Client: How does a nanobody grip a surface where greasy side chains, which favor burial, lie among amides and acids that need polar partners? That is the problem posed by this site on the RRM domain of embryonic developmental protein tofu-6, from Caenorhabditis elegans.

The target sequence is: AGFHIRNIPKAWNDWNLFHVFQNFGKVSYCRVVGQSNDGQVQLGFVNMMSVADADEVRKNLNDGNLIGENFTLKVTDHKN

The starting nanobody is: EVQLVESGGGLVQAGGSLRLSCAASGSNFETRHQRWYRQAPGKQRELVASIFRSGLTLYVDSVKGRFTISRDNAENTLYLQMNSLKPEDTAVYYCWDYDLARPNKSYWGQGTQVTVSS

Modelled complex:
Amino acid sequence: AGFHIRNIPKAWNDWNLFHVFQNFGKVSYCRVVGQSNDGQVQLGFVNMMSVADADEVRKNLNDGNLIGENFTLKVTDHKN
Amino acid sequence: EVQLVESGGGLVQAGGSLRLSCAASGSNFETRHQRWYRQAPGKQRELVASIFRSGLTLYVDSVKGRFTISRDNAENTLYLQMNSLKPEDTAVYYCWDYDLARPNKSYWGQGTQVTVSS
């Protein structure tokens, strides 16, 4: 089960994204893959190891978002 | 057995600030997943902010940028700094503590009243 991640801070790399999602369970894949058209934010993908791990992510979303002190990640289900 | 005691609530004018504390007793305060919740009159208790074992903090949209959750593990104390308070923030605030070492074992405080007047 995977997620498409938007609104990733410009300074983040794969490790920053991994560190966030590791709080919900085991991460099997995590990659920052590109920038938005205006270059202000980044895009990425995260796959959790199991369905249970992915469900833990969903339980922590607030209207599709993970809202931290210095970030807001927009998280949607990633379809093949 | 763990007891949680909130303090720091009170009456404050809109735009003001309060700092809530939640003191834990009777347990080791090391590897905890902790939260603040609130309940306004006639409404269901709702999550406000979370702090994970790793130190990651998460918020609901309505408090982002105004509230900060933090903790002091040496003092066994969880905090909620509330700035730019609005009348809509009026509620009883509860701390919640989940013991990661004992699944399904969570604890609630008794609550502290926050009232924000216009």

Consultant: Structures and outcomes here are computed rather than measured, with each effect drawn from a comparison of predicted interfaces. Numbering is sequential along each chain, with no antibody scheme.

The starting binder works mainly through CDR2. Its Phe52, Leu56 and Leu58 cover the target's Val20, Asn23, Phe24, Leu66 and Phe71, and its Ser54 hydrogen-bonds to target Asn23. Binder Tyr59 pairs backbone to backbone with target Ile67, while framework residues Val60, Asp61 and Lys64 reach the target's Asn62, Ile67 and Thr72. Each variant is compared with the reference, the best design up to that point.

Client: What does T57K do in CDR2?

Consultant: The calculation favors it, so it becomes the reference. Threonine only grazes the target's Ile67, Gly68 and Glu69. Lysine lies against Glu69 and forms a salt bridge with it, and that pairing of opposite charges probably explains the gain.

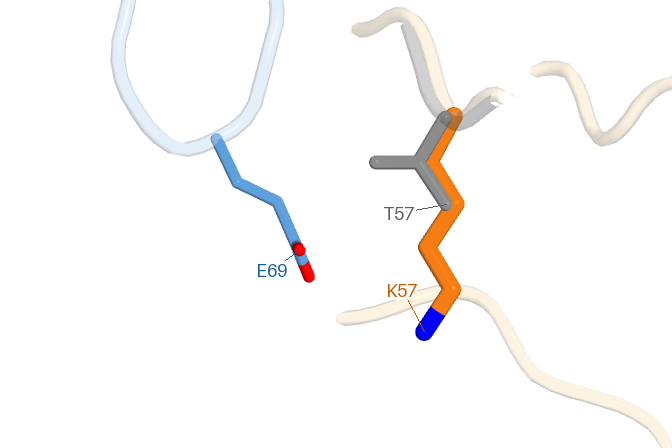
T57K beside target Glu69, with old side chains gray, new ones orange and target residues blue in the close-ups. The close-ups each come from a single predicted structure, whose polar contacts are dashed; only those that persist from model to model count as bonds in the text.

Client: And S54N+L56V, also in CDR2?

Consultant: The calculation is essentially indifferent, and the reference stays. Asn54 keeps the hydrogen bond to target Asn23 and adds bonds to target His19. The shorter Val56 touches His19 but gives up leucine's packing on target Val20, Asn23 and Phe71. Gains and losses may cancel.

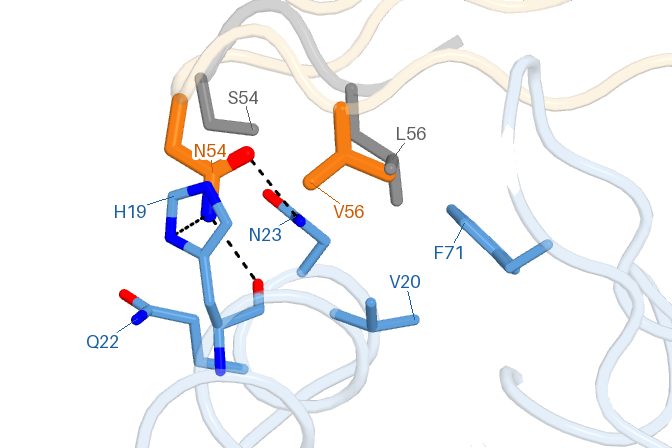
S54N+L56V with target His19, Val20, Asn23 and Phe71.

Client: What about R35T in CDR1?

Consultant: It is strongly disfavored. Arginine only brushes target Asn60, and threonine makes no lasting contact, while binder Lys64 gains hydrogen bonds to the target backbone. These contacts do not explain so large a loss.

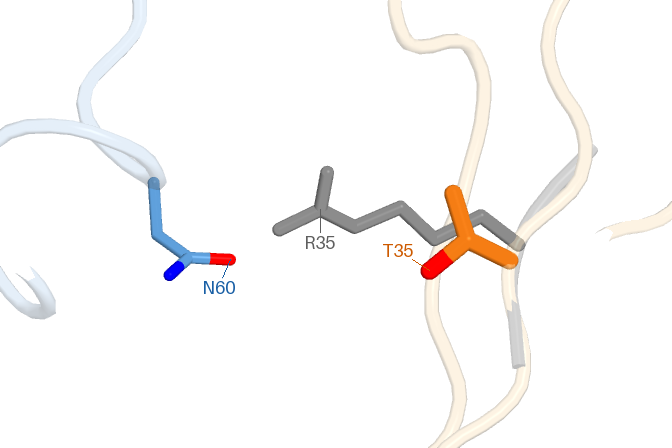
R35T near target Asn60.

Client: How does F52S+Y59F fare?

Consultant: The calculation goes heavily against it and cannot place the binder reliably. In the reference, Phe52 rests on target Asn23 and Phe24, and Tyr59 on target Glu69. Serine removes a whole ring, whereas phenylalanine removes only a hydroxyl, so I suspect position 52, though the pair cannot prove it.

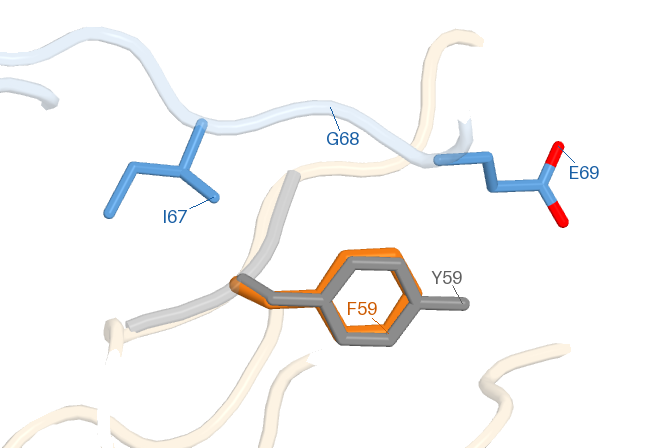
The Y59F mutation with target Ile67, Gly68 and Glu69.

Client: Suppose we take L58D alone.

Consultant: That is sharply disfavored, with no dependable binding arrangement. Leucine sits against the target's Phe24, Leu66 and Phe71. Aspartate would bring a charge into that oily patch, where shedding its water is likely to be costly.

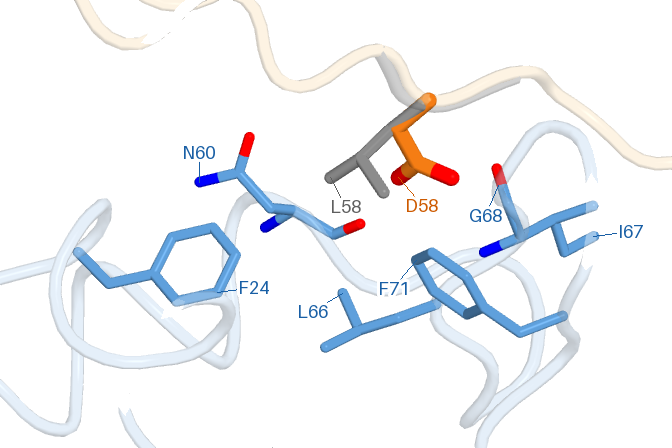
L58D laid onto the reference pose, with target Phe24, Leu66 and Phe71.

Client: What happens with F52L+K57Y?

Consultant: It falls far below the reference, and its placement is uncertain. Leucine replaces the flat ring lying on target Asn23 and Phe24, and tyrosine lacks the charge that pairs with target Glu69. Either could be responsible.

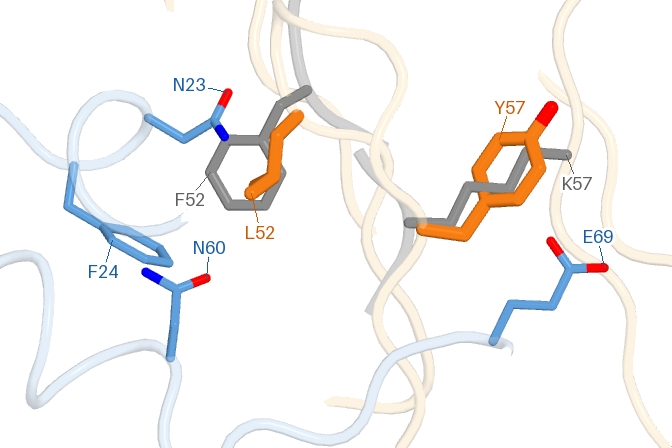
F52L+K57Y with target Asn23, Phe24 and Glu69.

Client: And R35Y+F52D?

Consultant: This pair is heavily disfavored and yields no credible complex. Aspartate would set a charge against target Phe24 where a ring had been, and tyrosine replaces the arginine near target Asn60. Since threonine at binder position 35 is damaging alone, I cannot simply blame the aspartate.

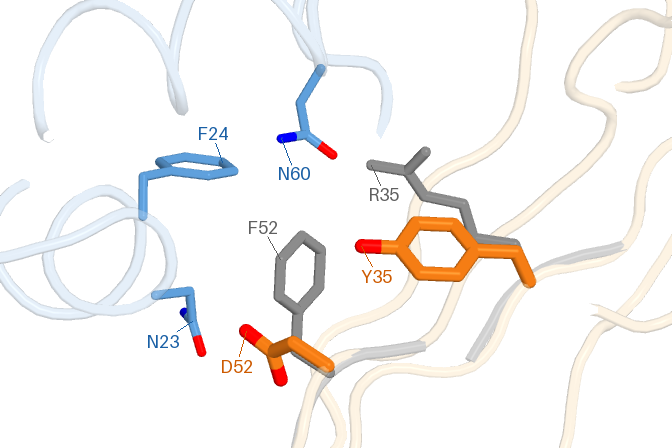
R35Y+F52D laid onto the reference pose, with target Asn23, Phe24 and Asn60.

Client: What do the alanines of S54A+L58A do?

Consultant: The calculation disfavors them by a wide margin, leaving the docking unresolved. Ala54 has no hydroxyl for target Asn23, and Ala58 is probably too short to cover target Phe24, Leu66 and Phe71. Their effects cannot be separated here.

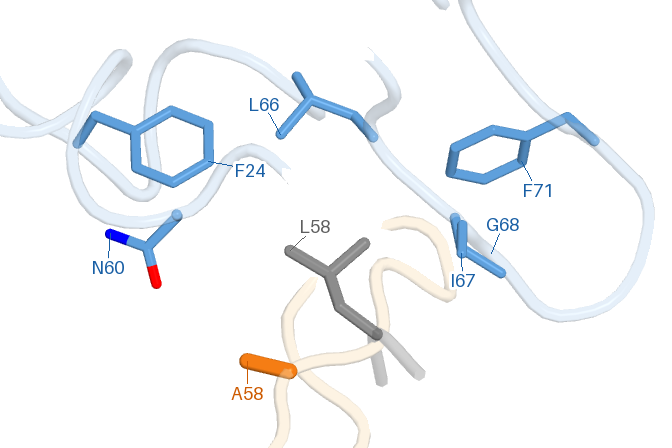
The L58A mutation with target Phe24, Leu66 and Phe71.

Client: How about H33N+F52Y?

Consultant: It is strongly disfavored, despite new polar contacts. Tyr52 keeps the packing on target Asn23 and Phe24 and hydrogen-bonds to target Glu56 and Asn60, while binder Arg35 gains a salt bridge to Glu56. Binder Leu58 trades target Phe71 for Asn60, and neither residue at CDR1 position 33 holds a steady contact. The cause is unclear, but extra hydrogen bonds evidently do not guarantee a better design.

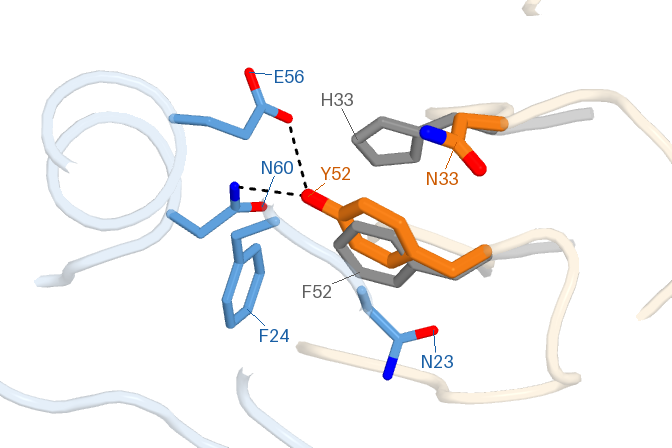
H33N+F52Y with target Asn23, Phe24, Glu56 and Asn60.

Client: Where does R35I+K57G land?

Consultant: Far behind the reference, with no trustworthy orientation. Glycine removes the salt bridge to target Glu69 and may loosen CDR2, while isoleucine takes away the arginine near target Asn60. Both could contribute.

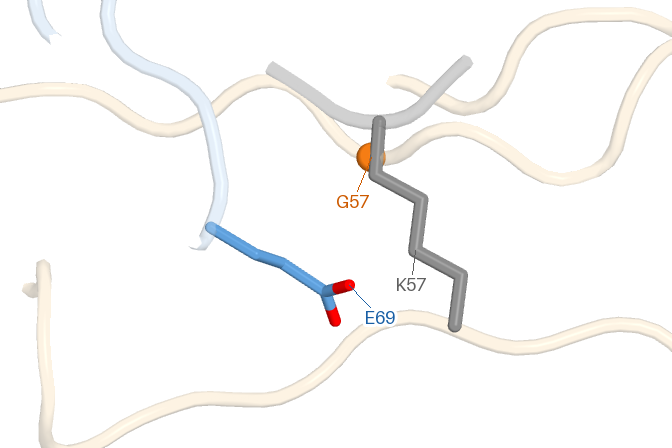
The K57G mutation laid onto the reference pose, beside target Glu69.

Client: What of L56P+Y59K?

Consultant: The calculation weighs heavily against it and finds no firm fit. Proline replaces the leucine on target Val20, Asn23 and Phe71, and could distort the loop. Lysine might seem suited to target Glu69, but it removes the ring packed there, and its own effect is hidden in the pair.

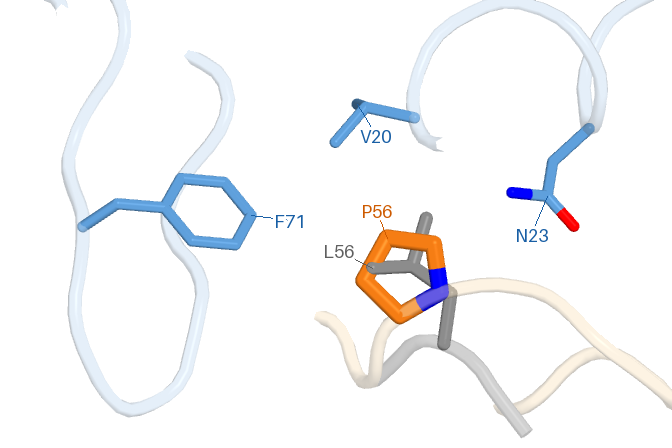
The L56P mutation laid onto the reference pose, with target Val20, Asn23 and Phe71.

Client: And S54Q+Y59H?

Consultant: It is disfavored by a large margin. Gln54 still hydrogen-bonds to target Asn23 and now touches target His19. His59, however, loses both the backbone pairing with target Ile67 and the packing on Glu69, and binder Leu58 leaves target Leu66 and Phe71. That edge of the interface seems to peel away, though either mutation could be the trigger.

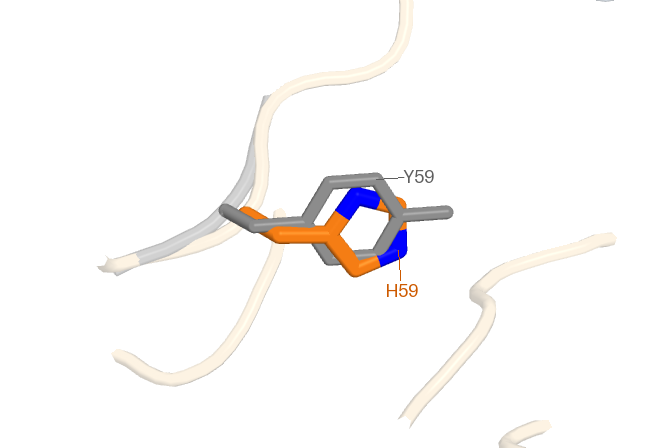
The Y59H mutation, with the reference binder laid onto the new pose and no target residue near enough to draw.

Client: What does S54Y+L56S give?

Consultant: A steep drop in the calculation, and no convincing placement. A bulky tyrosine may crowd the spot where serine bonds to target Asn23, and a small, polar Ser56 would offer little to target Val20 and Phe71.

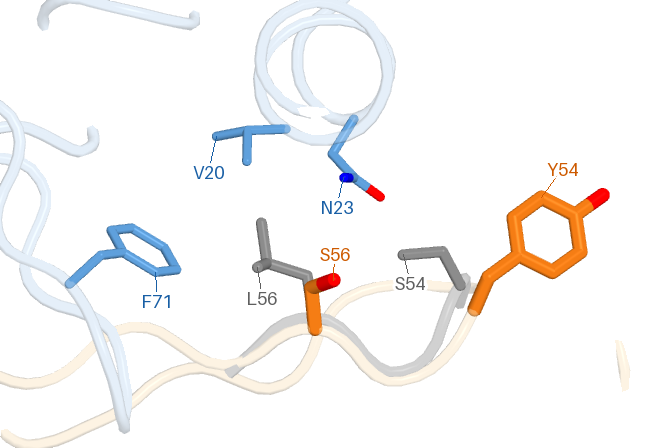
S54Y+L56S laid onto the reference pose, with target Val20, Asn23 and Phe71.

Client: How is L56H by itself?

Consultant: Strongly disfavored, with the binder's position left in doubt. A rigid, polar ring probably suits target Val20, Asn23 and Phe71 less well than leucine does. Valine is tolerated alongside S54N, so aliphatic character may matter more than those exact contacts.

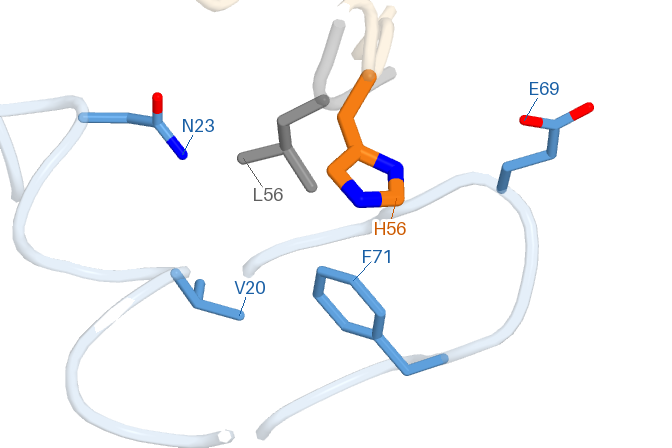
L56H with target Val20, Asn23 and Phe71.

Client: And L58W+Y59D?

Consultant: The calculation disfavors it severely and settles on no reliable complex. Tryptophan may be too large for leucine's place against target Phe24, Leu66 and Phe71. Aspartate swaps a ring for a negative charge near target Glu69, which could repel it.

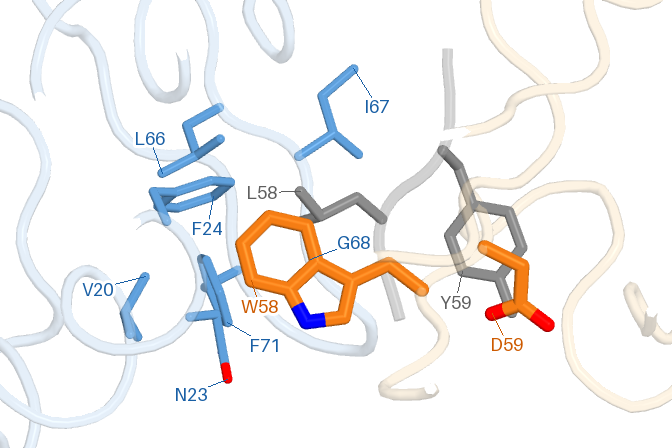
L58W+Y59D with target Phe24, Leu66, Ile67 and Phe71.

Client: What about H33L+Y59F?

Consultant: This variant is favored and becomes the reference, with Lys57 retained. Phe59 keeps the backbone pairing with target Ile67, and its packing extends from Glu69 to Ile67 and Gly68, although binder Leu58 loses target Phe71. Position 33 has no steady target contact before or after. Broader ring packing could explain the gain, but an indirect effect of Leu33 is possible. The result also strengthens the suspicion against serine in F52S+Y59F.

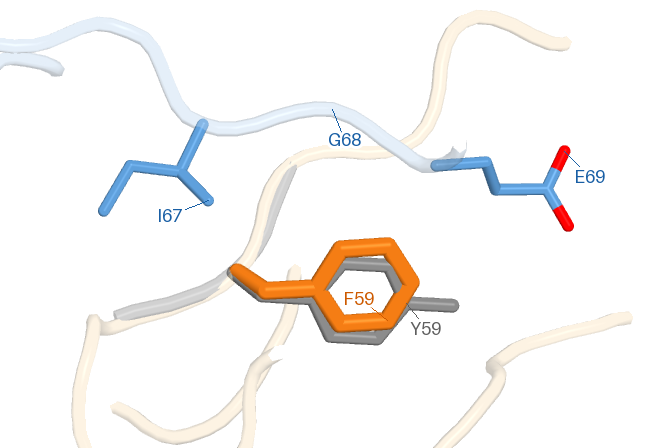
The Y59F mutation beside target Ile67, Gly68 and Glu69.

Client: What does K57Y do on that background?

Consultant: It is heavily disfavored, and the predicted docking becomes unreliable. Tyrosine cannot make lysine's salt bridge to target Glu69. The starting threonine docks without that bridge, so the ring's bulk probably hurts too. This mutation might account for the F52L+K57Y result by itself.

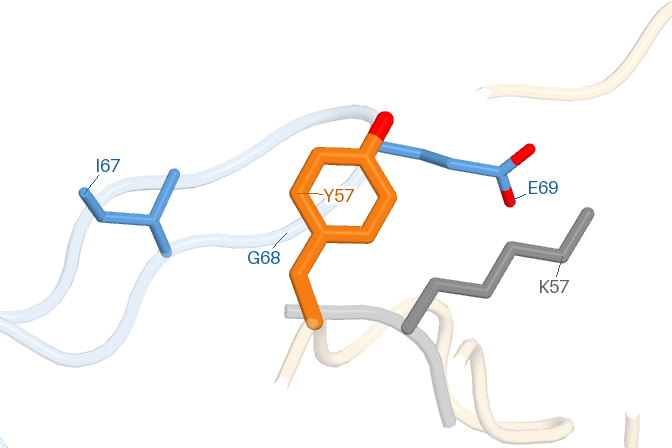
K57Y with target Ile67, Gly68 and Glu69.

Client: And L58A alone?

Consultant: The calculation puts it far below the reference, with no secure placement. Leucine here covers target Phe24 and Leu66, and a methyl group would likely leave a gap. Taken with the aspartate result, this suggests that the position needs both hydrophobic character and enough size.

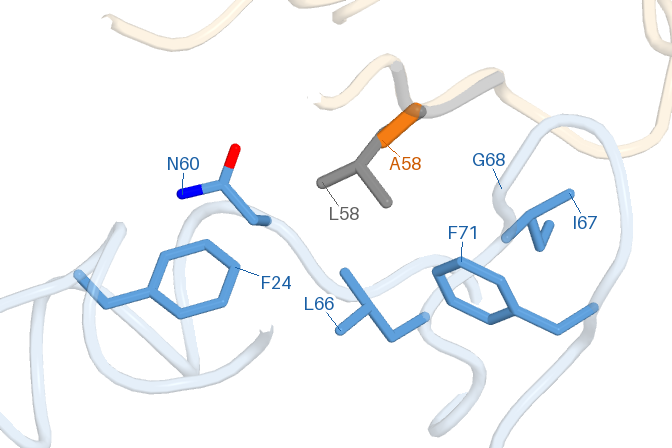
L58A with target Phe24, Leu66 and Phe71.

Client: How does R32N+Y98R come out?

Consultant: It is favored by the calculation and takes over as the reference. In CDR3, Tyr98 has no stable target contact, whereas Arg98 forms a salt bridge with Glu56 on a target helix. CDR1 position 32 makes no steady contact as arginine or asparagine. The bridge is the likelier cause, though neither mutation is tested alone.

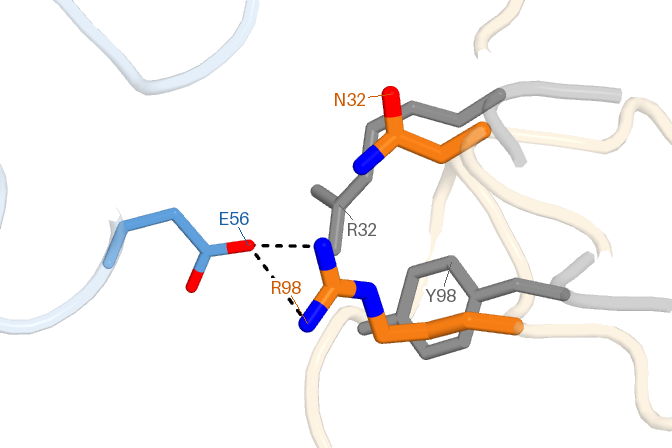
R32N+Y98R with target Glu56.

Client: Which design is best overall?

Consultant: That one, carrying R32N+H33L+T57K+Y59F+Y98R. The calculation favors it greatly over the start and is confident in its interface, although real binding remains unknown.

Its sequence is: EVQLVESGGGLVQAGGSLRLSCAASGSNFETNLQRWYRQAPGKQRELVASIFRSGLKLFVDSVKGRFTISRDNAENTLYLQMNSLKPEDTAVYYCWDRDLARPNKSYWGQGTQVTVSS

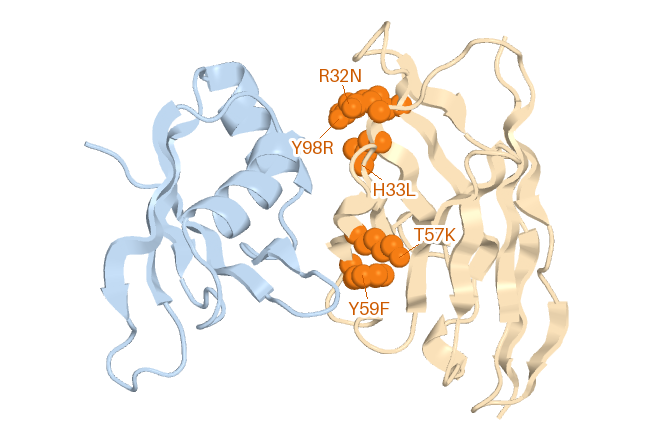
The whole final complex, with the target pale blue, the binder pale orange and side chains that differ from the start as orange spheres.

Client: So what does this target want from a binder?

Consultant: The predictions favor a hydrophobic CDR2 center flanked by positive charges. At the center, binder Leu58 covers target Phe24 and Leu66, and an aliphatic residue at binder position 56, leucine in the best design, meets target Asn23 and Phe71. Binder Phe52 lies on target Asn23 and Phe24; every replacement fares badly, though none is tested alone. Binder position 59 suits phenylalanine or tyrosine, with its backbone paired to target Ile67.

Around that center, they favor binder Lys57 for target Glu69 and, less certainly, binder Arg98 for target Glu56. Binder position 54 suits a small hydrogen-bonding side chain facing target Asn23. Binder Arg35, which hydrogen-bonds to target Asn60 in the best design, is worth keeping, as are the framework contacts with target Asn62, Ile67 and Thr72.

The clearest things to avoid in the binder, by these predictions, are a charged or undersized residue at 58, histidine at 56, tyrosine at 57 and threonine at 35.